# Fitting a nanobody to a fungal CFEM protein

Charged groups are comfortable in water, so a binder that covers them must offer something in return. That is the problem at this site on a CFEM domain-containing protein from Sordariomycetes, where a helical surface and a neighbouring loop mix acidic, basic and nonpolar side chains.

Target sequence: MQSNHLMIALLATLVAAQDLSGLPACSAQCFTTALPKSKCADTTDFHCLCASKAFIDDVKKCAVKACKTKEQDITLDWARNECHDAGVGI

Starting nanobody: QVQLAETGGGLVQPGGARTLSCAASESIDDFVYMGWYRQAPGKPRELVAEINPYDGTRYGDSLKGRFTISRDNAANTVNLQMNNLAPEDTALYYCNARDLPGGIDVHYWGQGTQVTVSS

Co-folded model of the target and the binder:
């Protein structure tokens, strides 16, 4: 029980710290703010997140408002790559 | 015209290490990604590593922690540290810069630098 709890805590910490690594500051908050729209039980599950059109659309809309053009491009490419790695094309 | 110049290739013994460097004619922060691809004889070109201006990195699946990409803004280079090299790493290594004008993927390539791993 405690080793499973420790492993879960380590994975959650790594996911929170690294899942948004490589995103411009302007768009990083877009991902965290959009999480409730995903309706995913596990908000670290990119397969679920990427399958949620509401989540993806909200991140895109947020990035368009918050970022300059190059940062928008980086944000969308980053999301596309993470979702592809999770088995969901966007 | 974007120009990319690779250095650091050559002969290396199995288990050895090598650092490849790519100098760009424009600021390395002007691209959405810069990185390295490789092509061994008879194989398709494959991603080795890429890095964006915010230190976001991606690595090819076969490279499992042996390779590390980094940016050096002072030198305006993108560098690939390769460790524990094996004969399967023998390939022509290409520097790549990637941009997304209007969402369209545009790649710029260097001429390539040969890395040969043999005893």
């Amino acid at each position: 029980m405690q080793s499973n709890h420790l492993m879960i805590a380590l994975l959650a910490t790594l996911v929170a710290a690294q899942d948004l690594s490589g995103l411009p500051a302007c768009s990083a908050q877009c991902f965290t703010t959009a999480l409730p729209k995903s309706k995913c039980a596990d908000t670290t599950d990119f397969h679920c997140l990427c399958a949620s059109k509401a989540f993806i659309d909200d991140v895109k809309k947020c990035a368009v408002k918050a970022c300059k053009t190059k940062e928008q491009d980086i944000t969308l490419d980053w999301a596309r790559n993470e979702c592809h790695d999770a088995g969901v094309g966007i | 015209q974007v120009q990319l110049a690779e250095t650091g290739g050559g002969l290396v013994q199995p288990g050895g290490a090598r650092t490849l460097s790519c100098a760009a004619s424009e600021s390395i922060d002007d691209f959405v990604y810069m990185g390295w691809y490789r092509q061994a004889p008879g194989k398709p070109r494959e991603l080795v590593a890429e890095i964006n201006p915010y230190d976001g990195t991606r690595y090819g699946d076969s490279l499992k922690g042996r390779f590390t990409i980094s940016r050096d803004n002072a030198a305006n280079t993108v560098n690939l540290q390769m460790n524990n090299l094996a004969p399967e790493d023998t390939a022509l290594y290409y520097c790549n810069a990637r941009d997304l004008p209007g969402g369209i993927d545009v790649h710029y390539w260097g001429q390539g630098t040969q890395v040969t791993v043999s005893s």

All structures and binding effects described here come from prediction, not measurement. Each mutant is built from, and compared with, the best design so far, called the template. Numbering is sequential along each chain rather than by an antibody scheme. Residues belong to the binder unless marked as the target's.

## V32→I + Y54→F + R58→N

V32, in CDR1, rests against target I74. In CDR2, Y54 contacts target G22, P24, E71 and I74 and hydrogen-bonds to E71, while R58 lies against target N81 and forms a salt bridge with target D85. Is this mutant worth pursuing?

Result: No, it is predicted to bind far worse. No reliable pose emerges. Losing the hydroxyl and the positive charge may matter, but the changes cannot be separated.

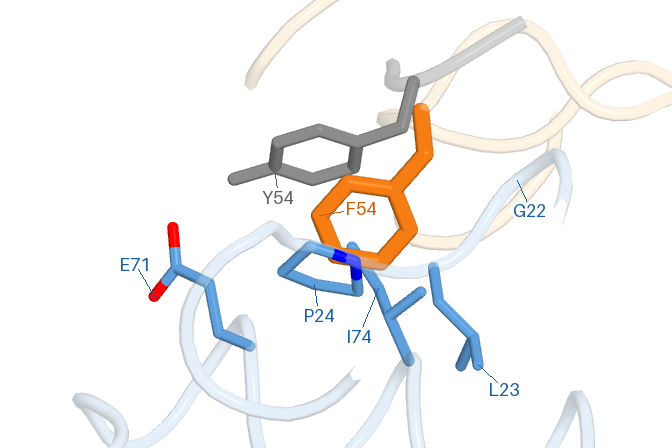
Y54→F, laid onto the earlier pose near target G22, P24, E71 and I74, with the old side chain gray, the new one orange and the target blue. Each close-up shows one of several predicted models, with close polar atoms joined by dashes; a bond that most other predictions lack is treated as absent in the text.

## Y54→W + R58→Y

Y54 spans the target's loop and helix, and R58 pairs with target D85. Do these aromatic replacements weaken or strengthen predicted binding?

Result: They weaken it greatly, leaving the pose uncertain. Tryptophan may fit poorly, and tyrosine cannot form the salt bridge.

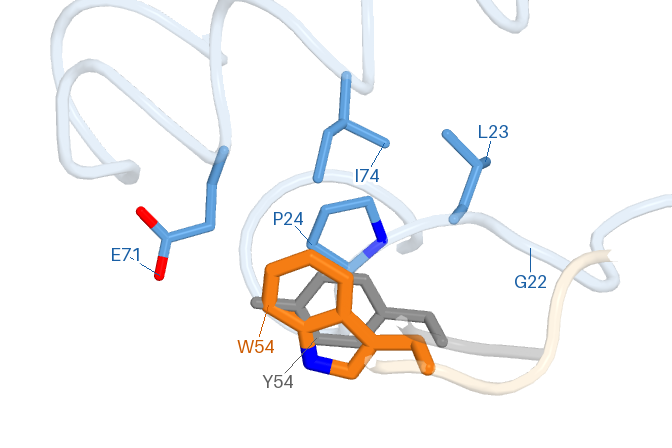
Y54→W near target G22, P24, E71 and I74.

## Y33→V + Y54→V + G56→P

Y33, in CDR1, lies against target D77. Y54 covers target P24 and I74, and G56 grazes target S21 and G22. Is the predicted effect on affinity positive, negative or null?

Result: Most likely strongly negative, with no dependable pose. Valines have less reach than tyrosines, and proline may strain CDR2.

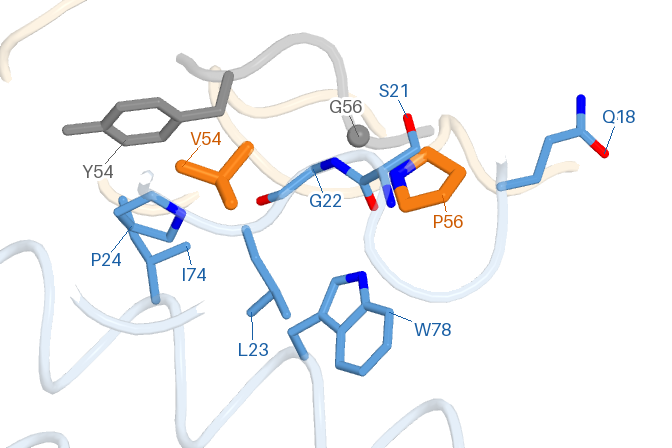
Y54→V + G56→P, laid onto the earlier pose near target S21, G22, P24 and I74.

## Y54→R + D55→E

Y54 sits against target P24 and I74, while D55 only brushes target G22. Are these changes harmful or helpful to the modelled complex?

Result: Very harmful, and the binder's placement becomes uncertain. Arginine could in principle pair with target E71, but may suit the nonpolar neighbours poorly.

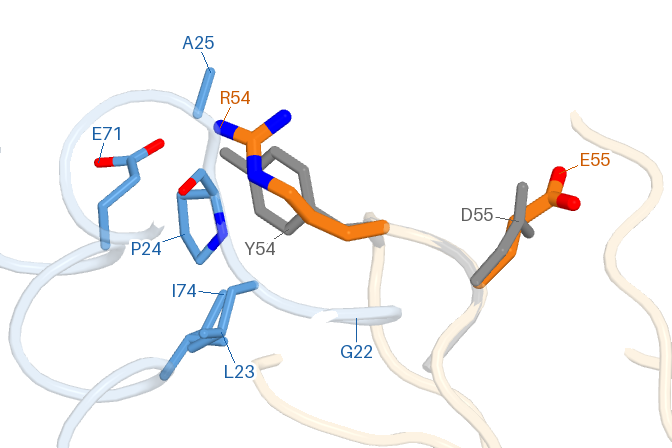
Y54→R + D55→E, laid onto the earlier pose near target G22, P24, E71 and I74.

## Y54→L + L100→W

Y54 bridges loop and helix, and L100, in CDR3, leans on target D73 and D77. Is this pair worth pursuing?

Result: No, predicted binding is far worse and no clear pose forms. Either the lost ring at 54 or the added bulk beside the acids could be responsible.

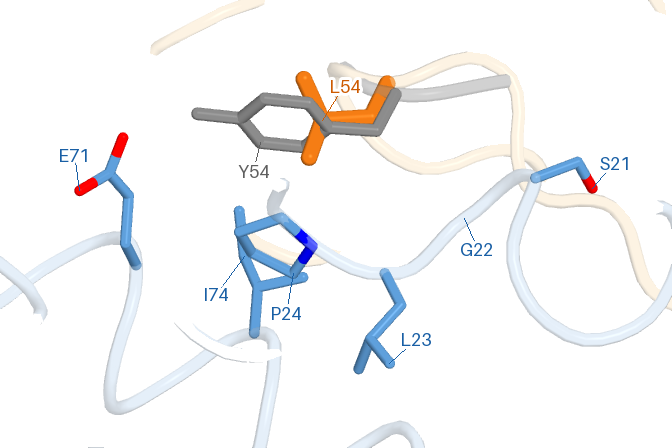
Y54→L near target G22, P24, E71 and I74.

## Y54→L + R58→K

Y54 contacts target I74, and R58 reaches target N81 and D85. Does this combination weaken or strengthen predicted binding?

Result: It weakens it sharply, again without a trustworthy pose. Keeping a positive charge at 58 is not enough here. Every mutant so far replaces Y54, which suggests that it matters, though none changes it alone.

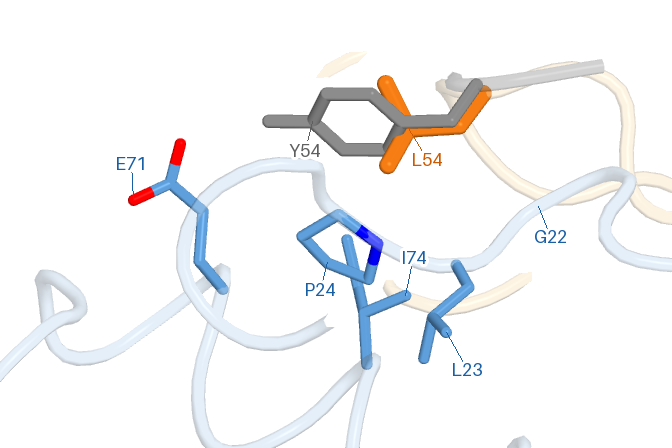
Y54→L near target G22, L23, P24, E71 and I74.

## E50→Q + L100→G

E50, in CDR2, skims target N81, and L100 lies against target D73 and D77. Is the predicted effect positive, negative or null?

Result: Positive, most likely, and this mutant becomes the template. Q50 makes no lasting contact, G100 only grazes target D73, and V32 now packs against that aspartate. Removing a negative charge near an acidic surface may help, as may lifting a greasy side chain off the carboxylates.

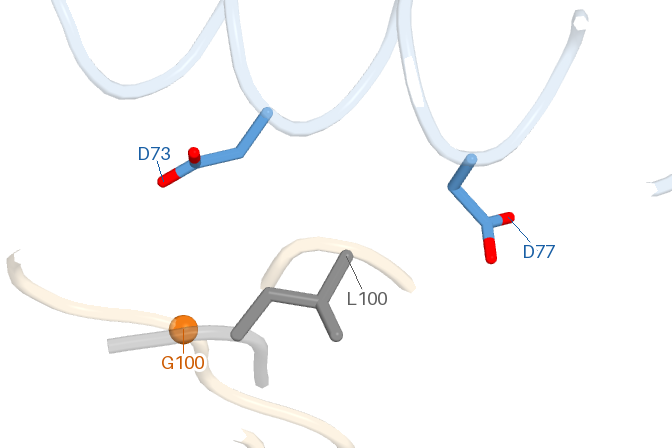
L100→G near target D73 and D77.

## P53→E + G100→Y

P53, in CDR2, rests on target I74, and G100 hardly reaches target D73. Are these changes harmful or helpful to the modelled complex?

Result: Very harmful, with no convincing pose. Glutamate probably makes a poor partner for isoleucine, and tyrosine may crowd position 100.

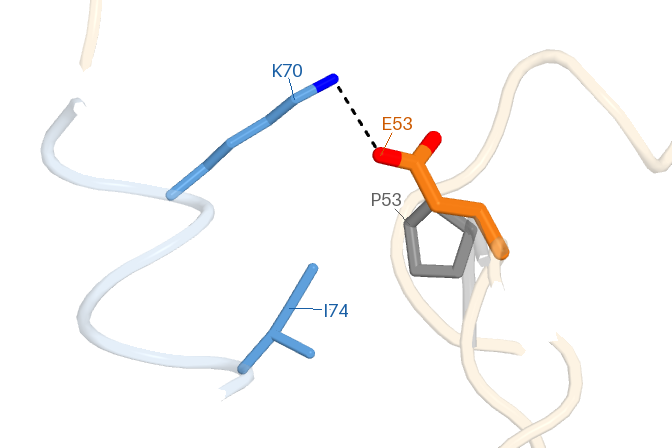
P53→E near target K70 and I74.

## Y33→R

Y33 lies against target D77. Is an arginine here worth pursuing?

Result: Yes, it is predicted to bind better and joins the template. R33 forms a salt bridge with target D77, while Y54 stops packing against target E71. This lone change suggests that the aspartate prefers an opposite charge to an aromatic ring.

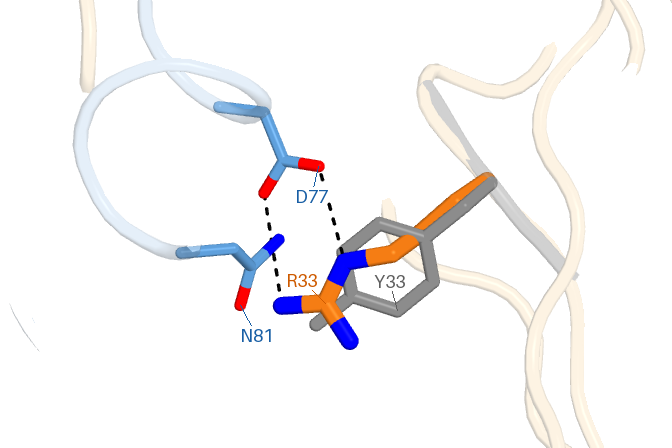
Y33→R near target D77 and N81, with the old binder laid onto the new pose.

## G56→R + I104→R + D105→E

G56 brushes target S21 and G22, while I104 and D105, in CDR3, have no regular contact. Do these changes weaken or strengthen predicted binding?

Result: They strengthen it, and all three enter the template. R56 forms salt bridges with target D19 and E82, hydrogen-bonds to the side chain and backbone of target S21, and lies against target G22 and W78. R104 makes no stable contact, and E105 skims target R80. N52 stops packing against target G22, and Y54 loses its hydrogen bond to target E71. R56 is the likeliest source of the gain, though it is not isolated.

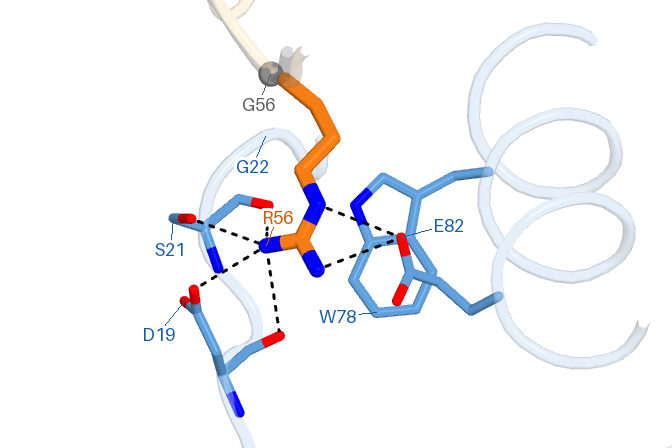
G56→R among target D19, S21, G22, W78 and E82.

## D55→G

D55 now has no consistent contact with the target. Is the predicted effect of glycine positive, negative or null?

Result: Null, most likely, so the template keeps D55. G55 makes no lasting contact either, suggesting that this side chain contributes little.

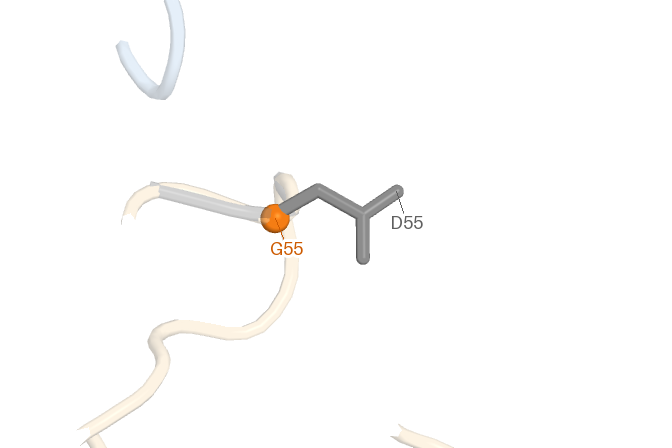
D55→G, with no target residue close enough to draw.

## V32→M + P53→L + R58→L

V32 nestles against target D73, I74 and D77, P53 meets target I74, and R58 reaches target N81 and D85. Are these changes harmful or helpful to the modelled complex?

Result: Very harmful, and the pose is unresolved. Larger side chains may crowd target I74, and leucine gives up the salt bridge at 58.

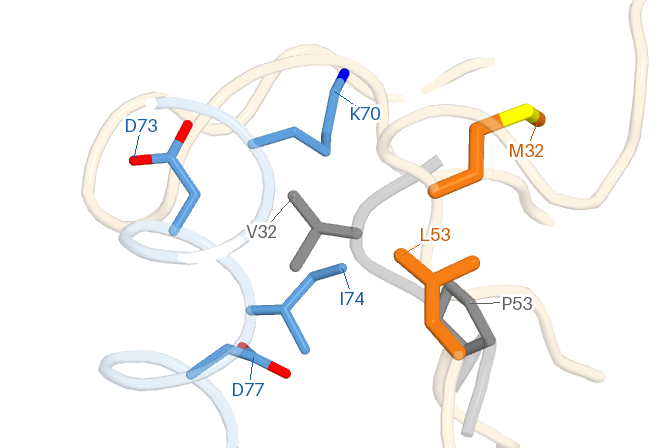
V32→M + P53→L, laid onto the earlier pose near target K70, D73, I74 and D77.

## R33→Q

R33 pairs with target D77. Is glutamine worth pursuing in its place?

Result: No, it is predicted to bind far worse. Q33 only grazes target D77 and N81, and R56 loses its packing against target G22. Polarity alone seems insufficient without arginine's charge and reach.

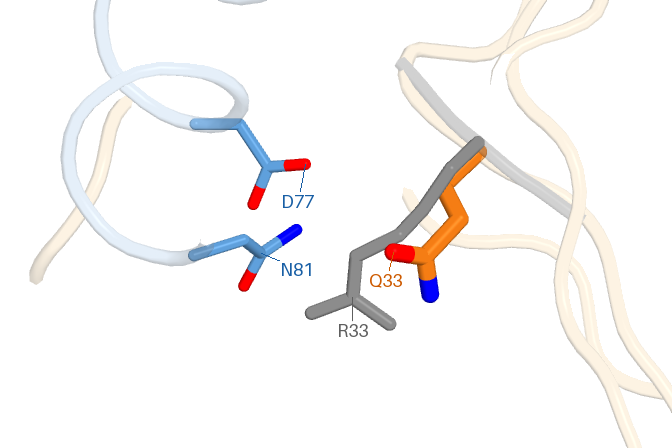
R33→Q near target D77 and N81.

## V32→I + R58→Y

V32 contacts target D73, I74 and D77, and R58 meets target N81 and D85. Does this pair weaken or strengthen predicted binding?

Result: It weakens it. I32 keeps valine's partners, and Y58 still lies against target N81, but the salt bridge to target D85 disappears, as does R56's packing against target G22. The lost charge pair is a plausible cause, though I32 may contribute.

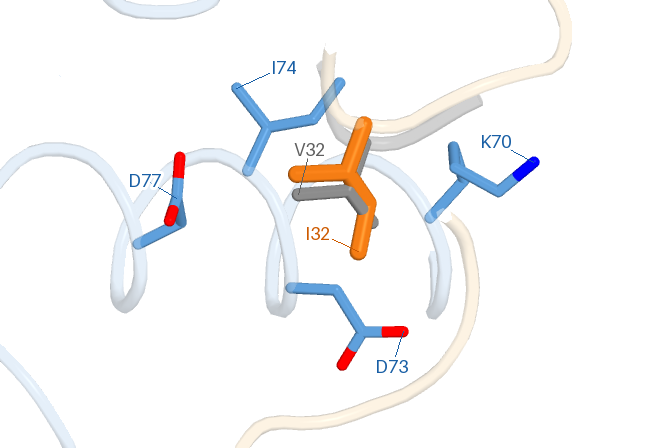
V32→I near target K70, D73, I74 and D77.

## P101→R + G103→N

In CDR3, P101 brushes target D73, and G103 has no regular contact. Is the predicted effect positive, negative or null?

Result: Negative, most likely. R101 merely grazes target D73, and N103 skims target L76 and R80. R58 gains packing against target D85, while R56 loses it against target G22. These contacts do not clearly explain the decline; proline and glycine may help shape the loop.

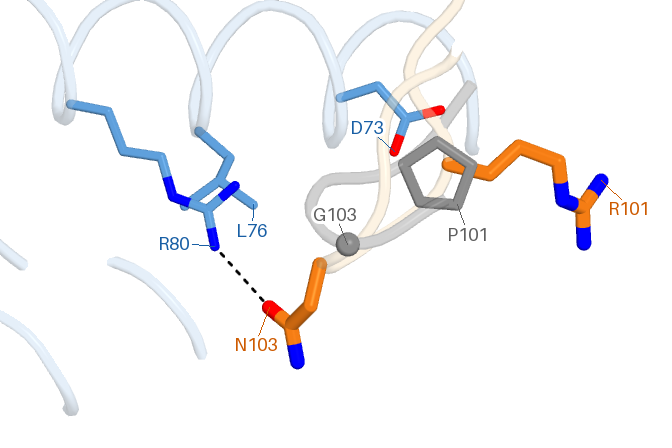
P101→R + G103→N near target D73, L76 and R80.

## P53→G + Y54→L + R56→G

P53 meets target I74, Y54 covers target G22, P24 and I74, and R56 links the target's loop to its W78 and E82. Are these changes harmful or helpful to the modelled complex?

Result: Very harmful. L54 keeps target G22 and P24, but neither it nor G53 holds target I74, and G56 only brushes target S21 and G22. Nonpolar packing and salt bridges vanish together, so both losses may count.

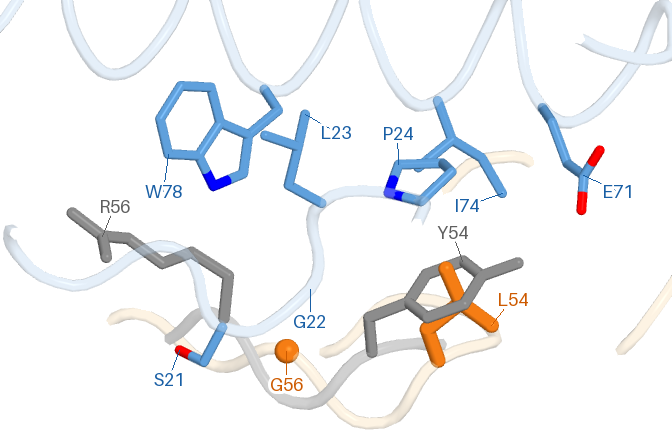
Y54→L + R56→G near target S21, G22, P24, I74 and W78.

## The final template

The best design carries Y33→R + E50→Q + G56→R + L100→G + I104→R + D105→E. It is predicted to bind far better than the starting nanobody, with a confidently modelled interface.

Final sequence: QVQLAETGGGLVQPGGARTLSCAASESIDDFVRMGWYRQAPGKPRELVAQINPYDRTRYGDSLKGRFTISRDNAANTVNLQMNNLAPEDTALYYCNARDGPGGREVHYWGQGTQVTVSS

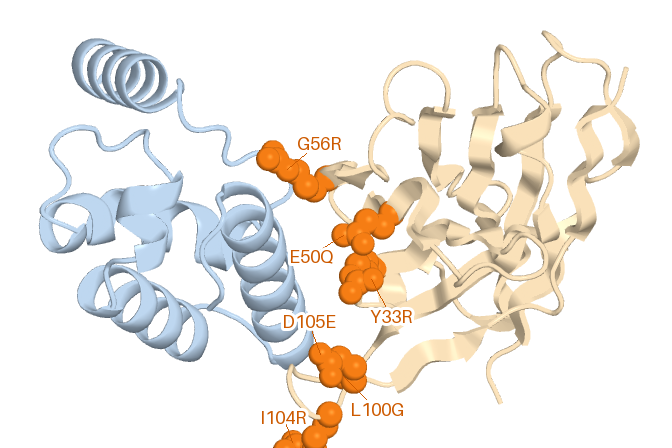
The whole final complex, with the target pale blue, the binder pale orange and side chains that differ from the start as orange spheres.

## What this target wants

The predictions favor arginines placed where they can reach the target's acids: R33 and R98 at target D77, R56 at target D19 and E82, and R58 at target D85. The evidence is clearest at 33, the only one of these changed alone.

They also favor keeping V32, P53 and Y54 around target I74, with the tyrosine extending to target G22 and P24. Its hydrogen bond to target E71 appears dispensable. At the edges, D30 makes a backbone hydrogen bond to target K70, D99 forms a salt bridge with that lysine, and N52 hydrogen-bonds to the backbone of target G22.

The predictions argue against neutralizing the interface arginines, reshaping the cluster around target I74 or putting bulk at 100, although most of that evidence comes from combined changes. Extra positive charge is no general remedy, since mutants with arginine at 54 or 101 fare worse. The favored design puts each charge within reach of a partner and keeps the nonpolar patch covered.